The starting design is a 120-residue nanobody, modelled against a mostly helical face of a bacterial UPF0033 domain-containing protein.

Target: MKEDRLLDASGLSCPMPVVKAAKEMKSLQPGQVLKIVATDRGSLADIPAWAEDTGNELLESKTEGSSYLFLVRKGAP

Starting design: QLQLVESGGGLVQPGGSLRLSCEASGFTSDLGFMGWYRQAPGKQRELVAYILSGGTAFYADSVKGRFTISRDNAKNTVYLQMNSLRPEDTAIYYCAKDDLDSGSDDDFYWGKGTPVTVSS

Predicted starting complex, target first:
């Protein structure tokens, strides 16, 4: 699946990956997909919780090497 | 003008409780991320807790089970209930809000801080 926006949050500590993801999501339209790259282990809990809290859909969560990758689709308001 | 105003700090004995409040004013967007940081003398500012607009909360390991963050979106206010306070919780507590209104700045808006002293 090709994302509509990439957020590189590598090297950032909690809460910054979530804060930046929320900012990126504001400029997306419903149905568009944000890909998030993070290296902070807290993101494994924070990103899924944020997606659910804000009505967005977590499409994928995986680990590649030292990075955590997430695909989140913007939901309707 | 954009402001974050903390209140509720003070002097309390170990094992006691305090409730901090942070009221946001002048912001045109929703509250988004809001949280609490603290800074003890001679130490770097550290994250204590944060809460998302839908109410999901996260805590530093050092305060889990003792502190509870909550928000009242109708009042643009975030609260930190601090129970079972310890001397190591002594710090100036700062309210922080993400800078969603500027769009180009990754920095937070910070309150002036409210001091908390835990001492017998």
């Amino acid at each position: 699946m090709k994302e509509d926006r990439l957020l590189d949050a590598s090297g950032l500590s909690c809460p910054m990956p979530v804060v930046k993801a929320a900012k990126e999501m504001k400029s997306l339209q419903p149905g568009q997909v944000l890909k998030i790259v993070a290296t902070d282990r807290g993101s494994l809990a924070d990103i899924p919780a944020w997606a659910e809290d804000t009505g967005n859909e977590l499409l994928e969560s995986k680990t590649e090497g030292s990075s955590y990758l997430f695909l989140v689709r913007k939901g309707a308001p | 003008q954009l402001q974050l105003v903390e209140s509720g700090g003070g002097l309390v004995q170990p094992g006691g409780s305090l409730r901090l409040s942070c009221e946001a004013s002048g912001f045109t967007s929703d509250l988004g991320f809001m949280g609490w940081y603290r800074q003890a003398p001679g130490k770097q500012r550290e994250l204590v807790a944060y809460i998302l607009s839908g109410g999901t909360a996260f805590y530093a390991d050092s305060v889990k089970g003792r502190f509870t963050i909550s928000r009242d979106n109708a009042k643009n206010t975030v609260y930190l209930q601090m129970n079972s306070l310890r001397p190591e919780d002594t710090a100036i507590y700062y309210c922080a809000k993400d800078d969603l209104d500027s769009g180009s700045d990754d920095d937070f808006y910070w309150g002036k801080g409210t001091p908390v002293t835990v001492s017998s």

Numbering runs sequentially along each chain, without an antibody scheme. In the binder's CDR2 loop, Tyr50 hydrogen-bonds to target Asp46, Leu52 rests against target Val18, Trp50 and Asp53, and Gly54, Gly55 and Thr56 all hydrogen-bond to that same Asp53. Phe33 in CDR1 and Phe108 in CDR3 together cover the target's Pro15, Met16 and Val19.

Every structure and effect here is computed, and none has been confirmed by experiment. Each variant is built on and compared with the running best, initially the starting design.

Could Y50K with S53K give the binder a tighter hold on the target?

Prediction: No, a looser hold. Binder Tyr50 lies against target Cys14 and Pro15 while bonding to Asp46, whereas binder Ser53 only grazes the surface. The variant has no reliable pose. Losing the tyrosine's ring and hydroxyl is a plausible cause, but either lysine could be responsible.

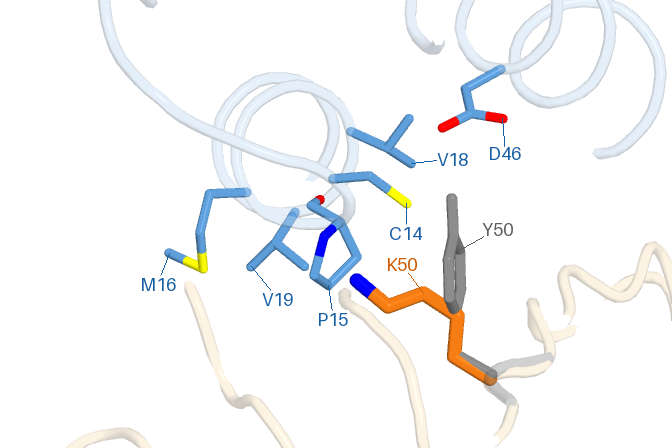
Y50K is laid onto the earlier pose near target Cys14, Pro15 and Asp46, with the old side chain gray, the new one orange and target residues blue. These views use one predicted model apiece and draw its polar contacts as dashes; the text goes by what most predictions agree on, which may be fewer bonds.

Does the variant with L100F and F108L bind more tightly than the running best?

Prediction: No, about as tightly. Binder Phe100 settles against target Ala22, Lys23 and Lys26, a patch the leucine only brushes. Binder position 108, however, lets go of target Met16 and Val19, and two backbone hydrogen bonds to target Asp53 disappear. Gains and losses may cancel.

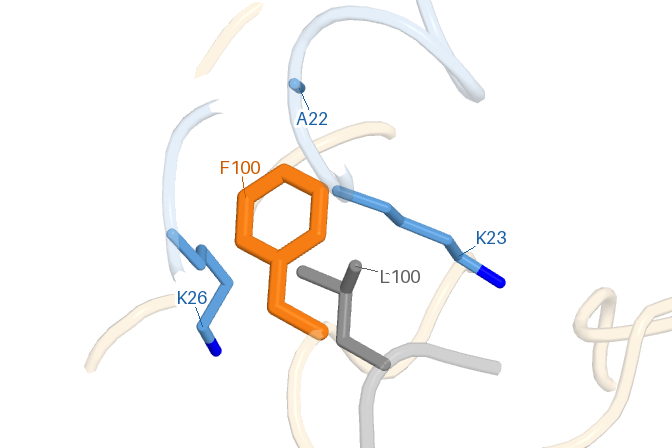
L100F is shown with target Ala22, Lys23 and Lys26.

Is L100F with D106E likely to make the binder stickier?

Prediction: No, likely unchanged. Binder Phe100 now meets target Val19 and Lys23, while position 106 makes no lasting contact as either acid. Binder Asp105 gains a salt bridge to target Lys23, and binder Gly55 loses its hydrogen bond. The added contacts bring no clear advantage.

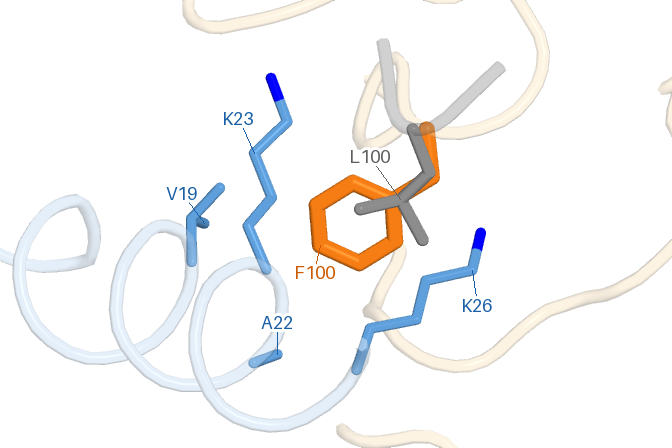
L100F appears beside target Val19, Ala22, Lys23 and Lys26.

Could Y50W with T56N tighten the binder's hold?

Prediction: No, the hold stays similar. Binder Trp50 covers target Pro15, Val18 and Val19 but lacks the tyrosine's bond to Asp46. Binder Asn56 hydrogen-bonds to target Asp53 and the backbone of Ala49. Set beside the lysine variant, this suggests that an aromatic ring suits position 50.

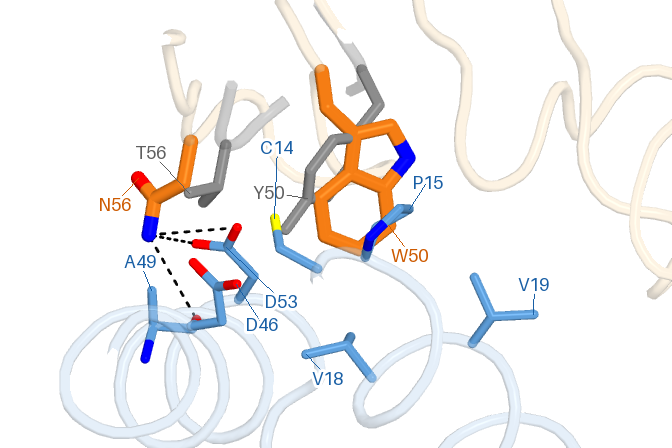
Y50W and T56N are shown with target Pro15, Val18, Val19, Asp46, Ala49 and Asp53.

Does the variant with G55N and L100W bind more tightly than the running best?

Prediction: No, just about as tightly. Binder Asn55 keeps the bond to target Asp53, which comes from the backbone and so can survive a new side chain. Binder Trp100 leans on target Ala22 and Lys23, but a large ring here again yields no evident gain.

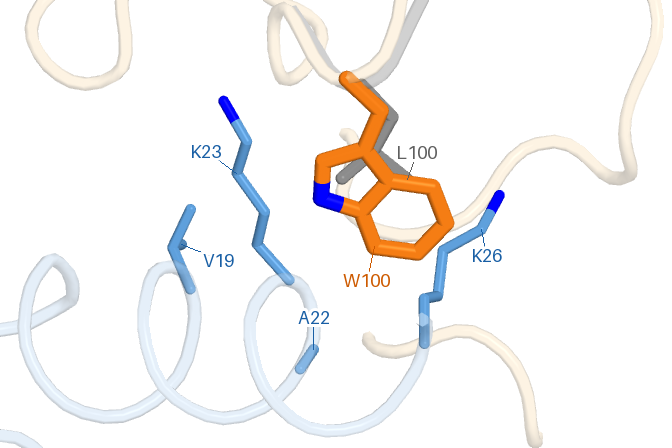
L100W sits beside target Val19, Ala22, Lys23 and Lys26.

Are S29Q and S53N likely to make the binder stickier?

Prediction: No, likely much the same. Both substitutions lie at the rim, with Gln29 skimming target Lys26 and Asn53 skimming target Asp53. Elsewhere, binder Asp106 and Asp107 pick up contacts, including a salt bridge from Asp107 to target Lys20. The contacts do not explain why this fails to help.

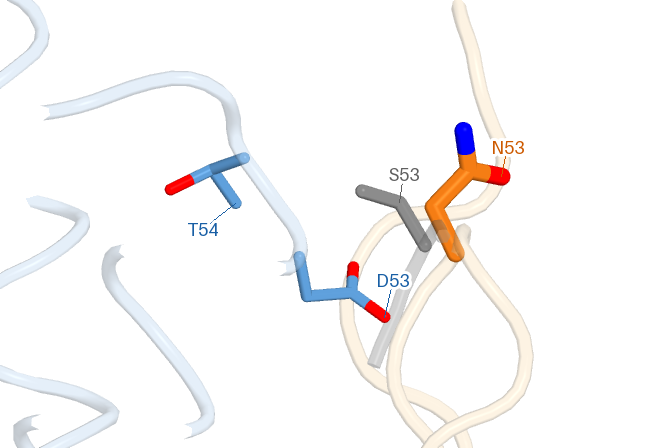
S53N is shown near target Asp53 and Thr54.

Could L100E with F108M give a tighter hold?

Prediction: No, a similar hold. Glutamate can pair with lysine, but binder Glu100 hardly reaches target Lys26 and forms no salt bridge. Binder Met108 gives up the phenylalanine's contacts with target Met16 and Val19. Both positions seem tolerant in this pose.

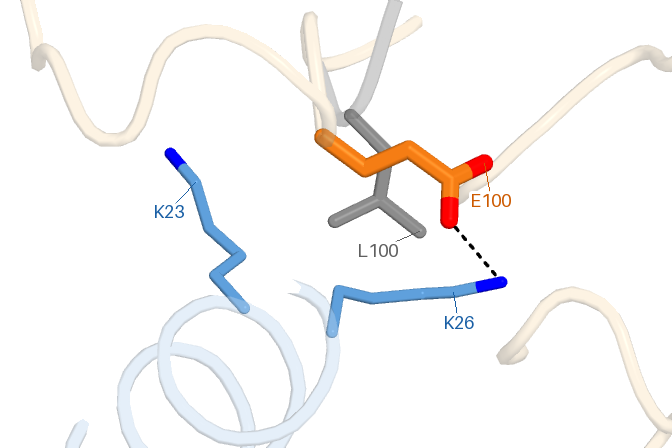
L100E appears with target Lys23 and Lys26.

Does the variant with D101S and S102A bind more tightly than the running best?

Prediction: No, about as tightly. Neither CDR3 position touches the target consistently, before or after, which probably explains the indifference. Binder Gly55 loses its bond to target Asp53 at no apparent cost.

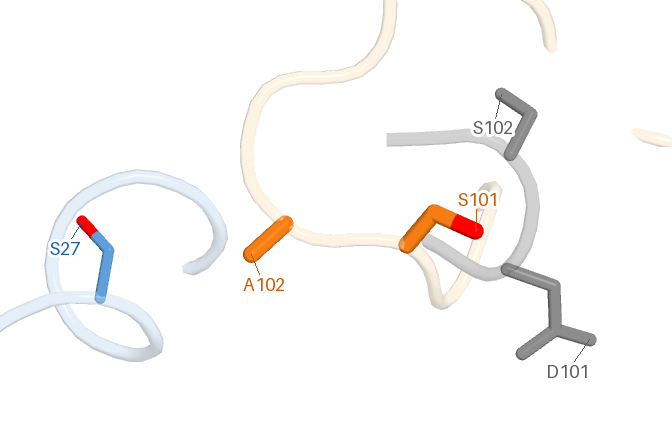
D101S and S102A are shown with target Ser27.

Is D105N with D106E likely to make the binder stickier?

Prediction: No, likely unchanged. Binder position 105 loses a faint contact with target Lys23, position 106 acquires one, and binder Asp107 comes to rest on target Met16. The charge removed from position 105 forms no salt bridge in the running best, so there may be little to lose.

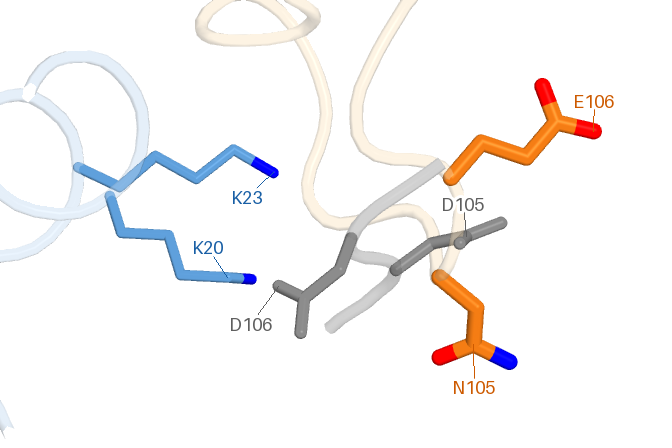
D105N and D106E appear with target Lys20 and Lys23.

Could F108W alone tighten the hold?

Prediction: No, the hold stays similar. The larger ring fails to keep the phenylalanine's place against target Met16 and Val19, and binder Gly55 and Thr56 lose their backbone bonds to target Asp53. Three replacements have now shed position 108's packing without a clear penalty, suggesting it is dispensable in the starting design.

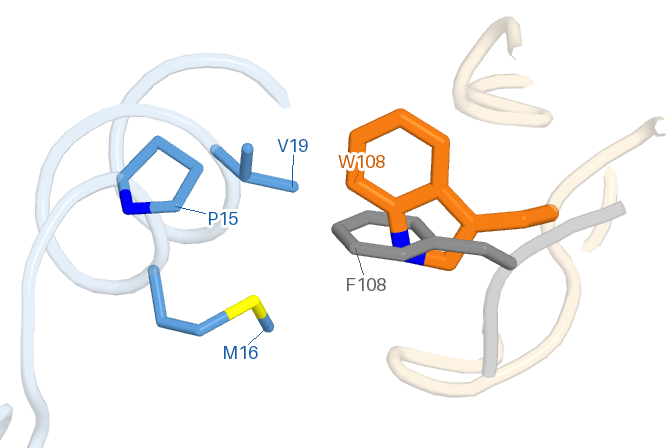
F108W is shown with target Pro15, Met16 and Val19.

Does the L52H variant bind more tightly than the running best?

Prediction: No, about as tightly. The pose shifts, and binder His52 leaves target Val18 and Asp53, keeps Trp50, touches Ala49 and hydrogen-bonds to Asp46. Binder Gly55 and Thr56 lose their bonds to target Asp53, in what looks like an even trade of polar contacts.

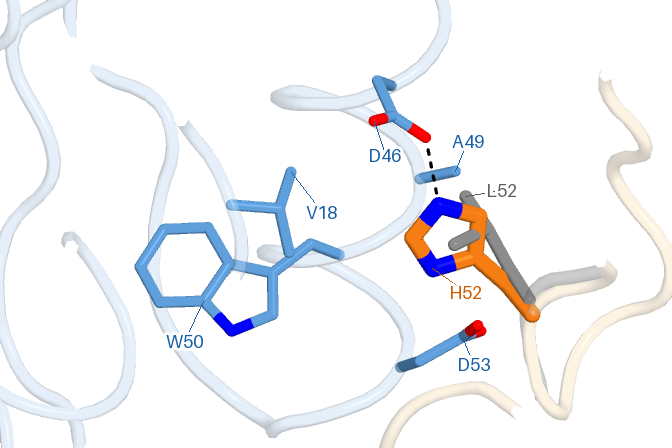
L52H is shown near target Asp46, Ala49, Trp50 and Asp53, with the old binder laid onto the new pose.

Is D98R likely to make the binder stickier?

Prediction: No, likely less sticky. Binder Asp98, in CDR3, sits against target Lys23, so arginine would put a bulky positive group beside another positive charge. Repulsion or crowding is a reasonable inference, though there is no trustworthy pose to check it against.

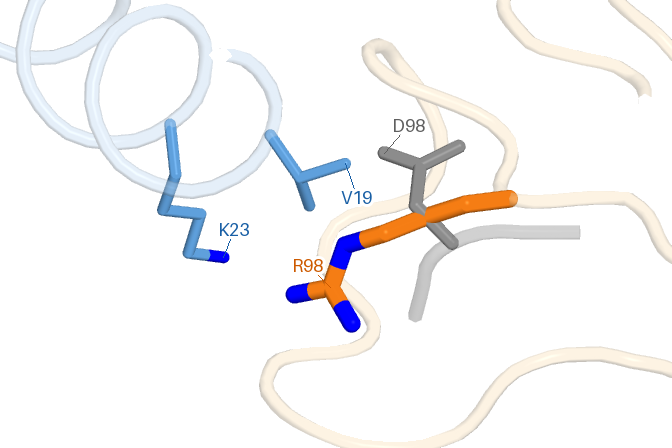
D98R appears with target Val19 and Lys23.

Could T56R with S104G give the binder a tighter hold?

Prediction: Yes, a far tighter hold. The pose shifts, and binder position 56 trades its hydrogen bonds to target Asp53 for a salt bridge with Asp46, the long arginine lying along Ala45, Asp46 and Ala49. In CDR3, Gly104 makes a backbone hydrogen bond to target Lys23, where serine had no stable contact. Binder Asp106 also bonds to that lysine, and Asp107 meets target Met16.

Arginine plausibly complements the acidic helix, while glycine may let CDR3 bend closer, but no variant separates their effects. Both are carried forward in the new running best.

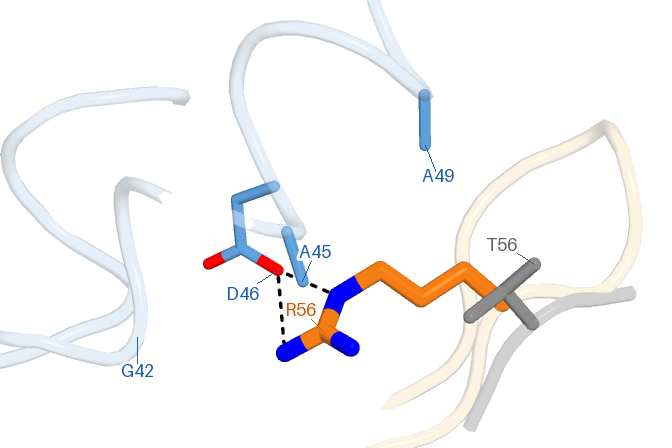
T56R is shown near target Gly42, Ala45, Asp46 and Ala49, with the old binder laid onto the new pose.

Does the L52D variant bind more tightly than this running best?

Prediction: No, far less tightly. Binder Leu52 now only brushes target Asp46, Ala49, Trp50 and Asp53, yet aspartate leaves the complex without a dependable pose. Since polar histidine is tolerated in the starting design, the likely trouble is a negative charge near two target acids. Even a light contact can restrict which chemistry fits.

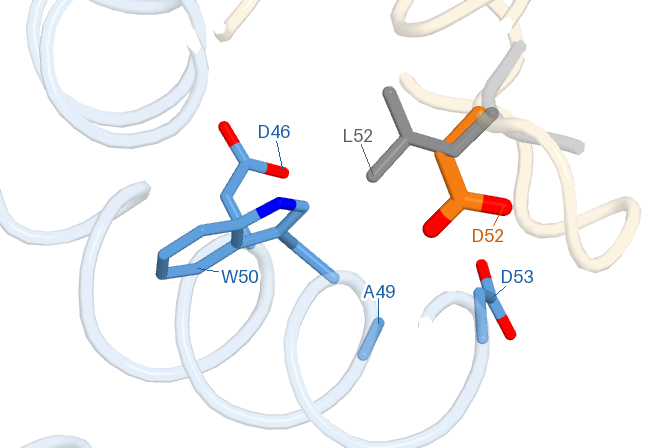
L52D is laid onto the earlier pose beside target Asp46, Ala49, Trp50 and Asp53.

Is L100Q likely to make the binder stickier?

Prediction: No, likely less sticky. In the current pose, binder Leu100 nestles against target Ala22, Lys23 and Lys26 and makes a backbone hydrogen bond to Lys26. Glutamine retains only the Ala22 contact. The lysines' hydrocarbon stems probably prefer a nonpolar partner, which would matter less for L100E in the starting pose, where this position is scarcely engaged.

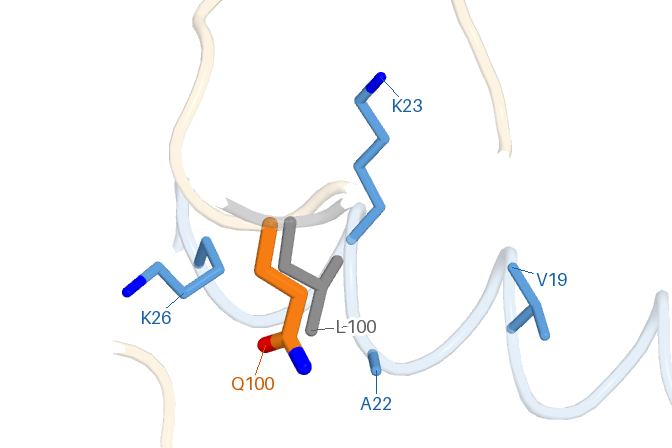
L100Q is shown with target Ala22, Lys23 and Lys26.

Could G54T tighten the hold?

Prediction: No, a far looser hold. Binder Gly54 makes a backbone hydrogen bond to target Asp53, whereas threonine merely rests against that residue. A new contact between binder Phe58 and target Cys14 does not compensate. The CDR2 turn may need glycine's small size or unusual backbone angles to aim the bond.

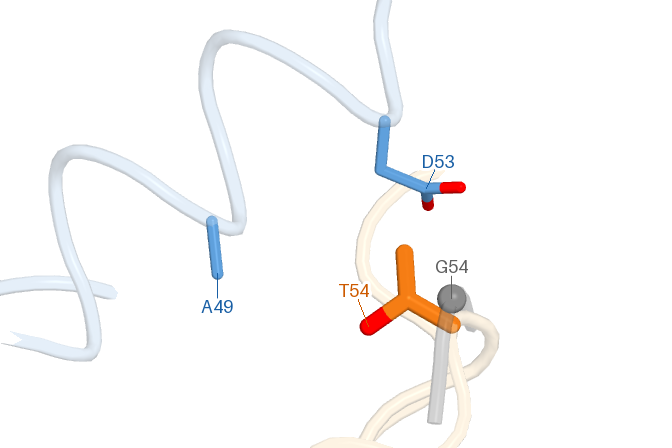
G54T appears beside target Ala49 and Asp53.

Does the L100I variant bind more tightly than the running best?

Prediction: Yes, more tightly. Isoleucine keeps the packing against target Ala22, Lys23 and Lys26, and neighboring binder Asp101 gains a salt bridge to Lys26. The backbone bonds from binder positions 100 and 106 are lost, as is binder Phe33's contact with target Val19. Branching closer to the backbone may reposition the loop while preserving its nonpolar fit. L100I joins the running best.

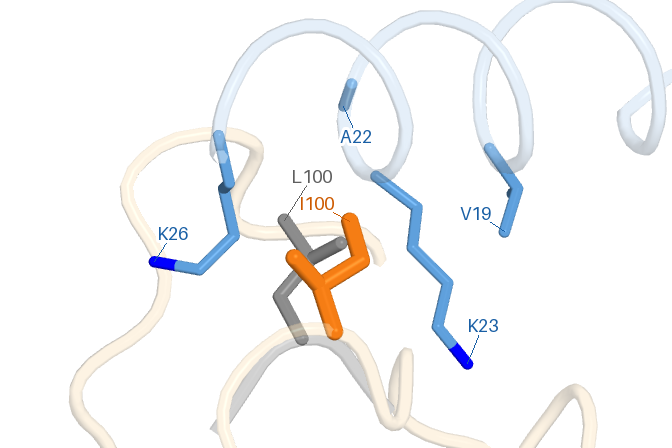
L100I is shown with target Ala22, Lys23 and Lys26.

Is D107N likely to make the binder stickier?

Prediction: No, likely far less sticky. Binder Asp107 lies against target Met16 and forms a salt bridge with Lys20. Asparagine, similar in size but neutral, keeps neither contact. The pose shifts, and binder Leu31 in CDR1 loses its packing against target Val19, Ala22 and Trp50, suggesting that the charge pair helps orient the whole nanobody.

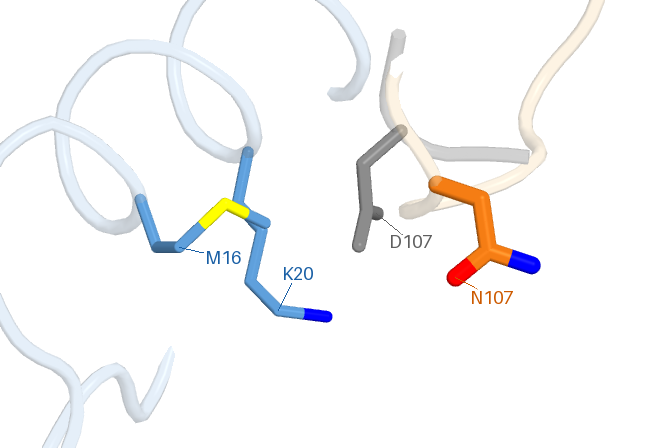
D107N appears with target Met16 and Lys20.

The best design overall carries T56R, L100I and S104G. It is predicted to bind far better than the start, with moderate confidence in the modelled interface.

Final design: QLQLVESGGGLVQPGGSLRLSCEASGFTSDLGFMGWYRQAPGKQRELVAYILSGGRAFYADSVKGRFTISRDNAKNTVYLQMNSLRPEDTAIYYCAKDDIDSGGDDDFYWGKGTPVTVSS

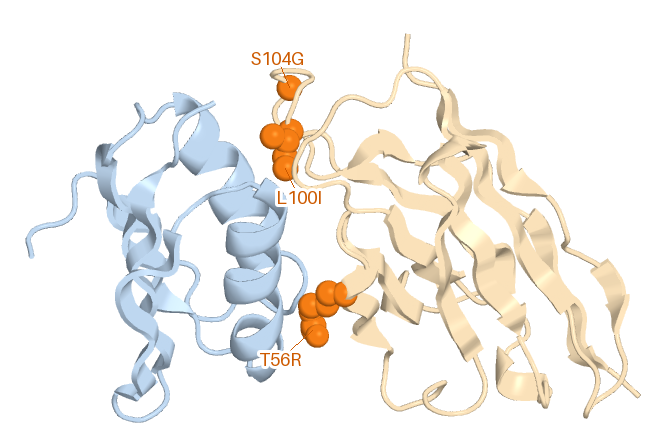
The whole final complex shows the target in pale blue and the binder in pale orange, with side chains that differ from the start as orange spheres.

The predictions favor a binder that covers this target's hydrophobic center and matches the charges on either side. In the center, binder Leu31, Phe33, Tyr50 and Phe108 supply the packing, with an aromatic ring apparently suited to position 50 and more latitude at 108, at least in the starting pose.

On the acidic side, they favor binder Gly54 bonding to target Asp53, and binder Arg56 pairing with target Asp46, although the arginine's benefit is seen only together with Gly104. On the lysine-rich side, they favor an acidic CDR3, with Asp107 facing target Lys20, Asp101 facing target Lys26 and the Gly104 backbone reaching target Lys23. A branched nonpolar side chain suits binder position 100, preferably isoleucine.

The changes to avoid are an acid at binder position 52, arginine at 98, threonine at 54, glutamine at 100, paired lysines at 50 and 53, and loss of the charge at 107. Extra bulk and swaps at the rim bring little predicted benefit in the starting pose.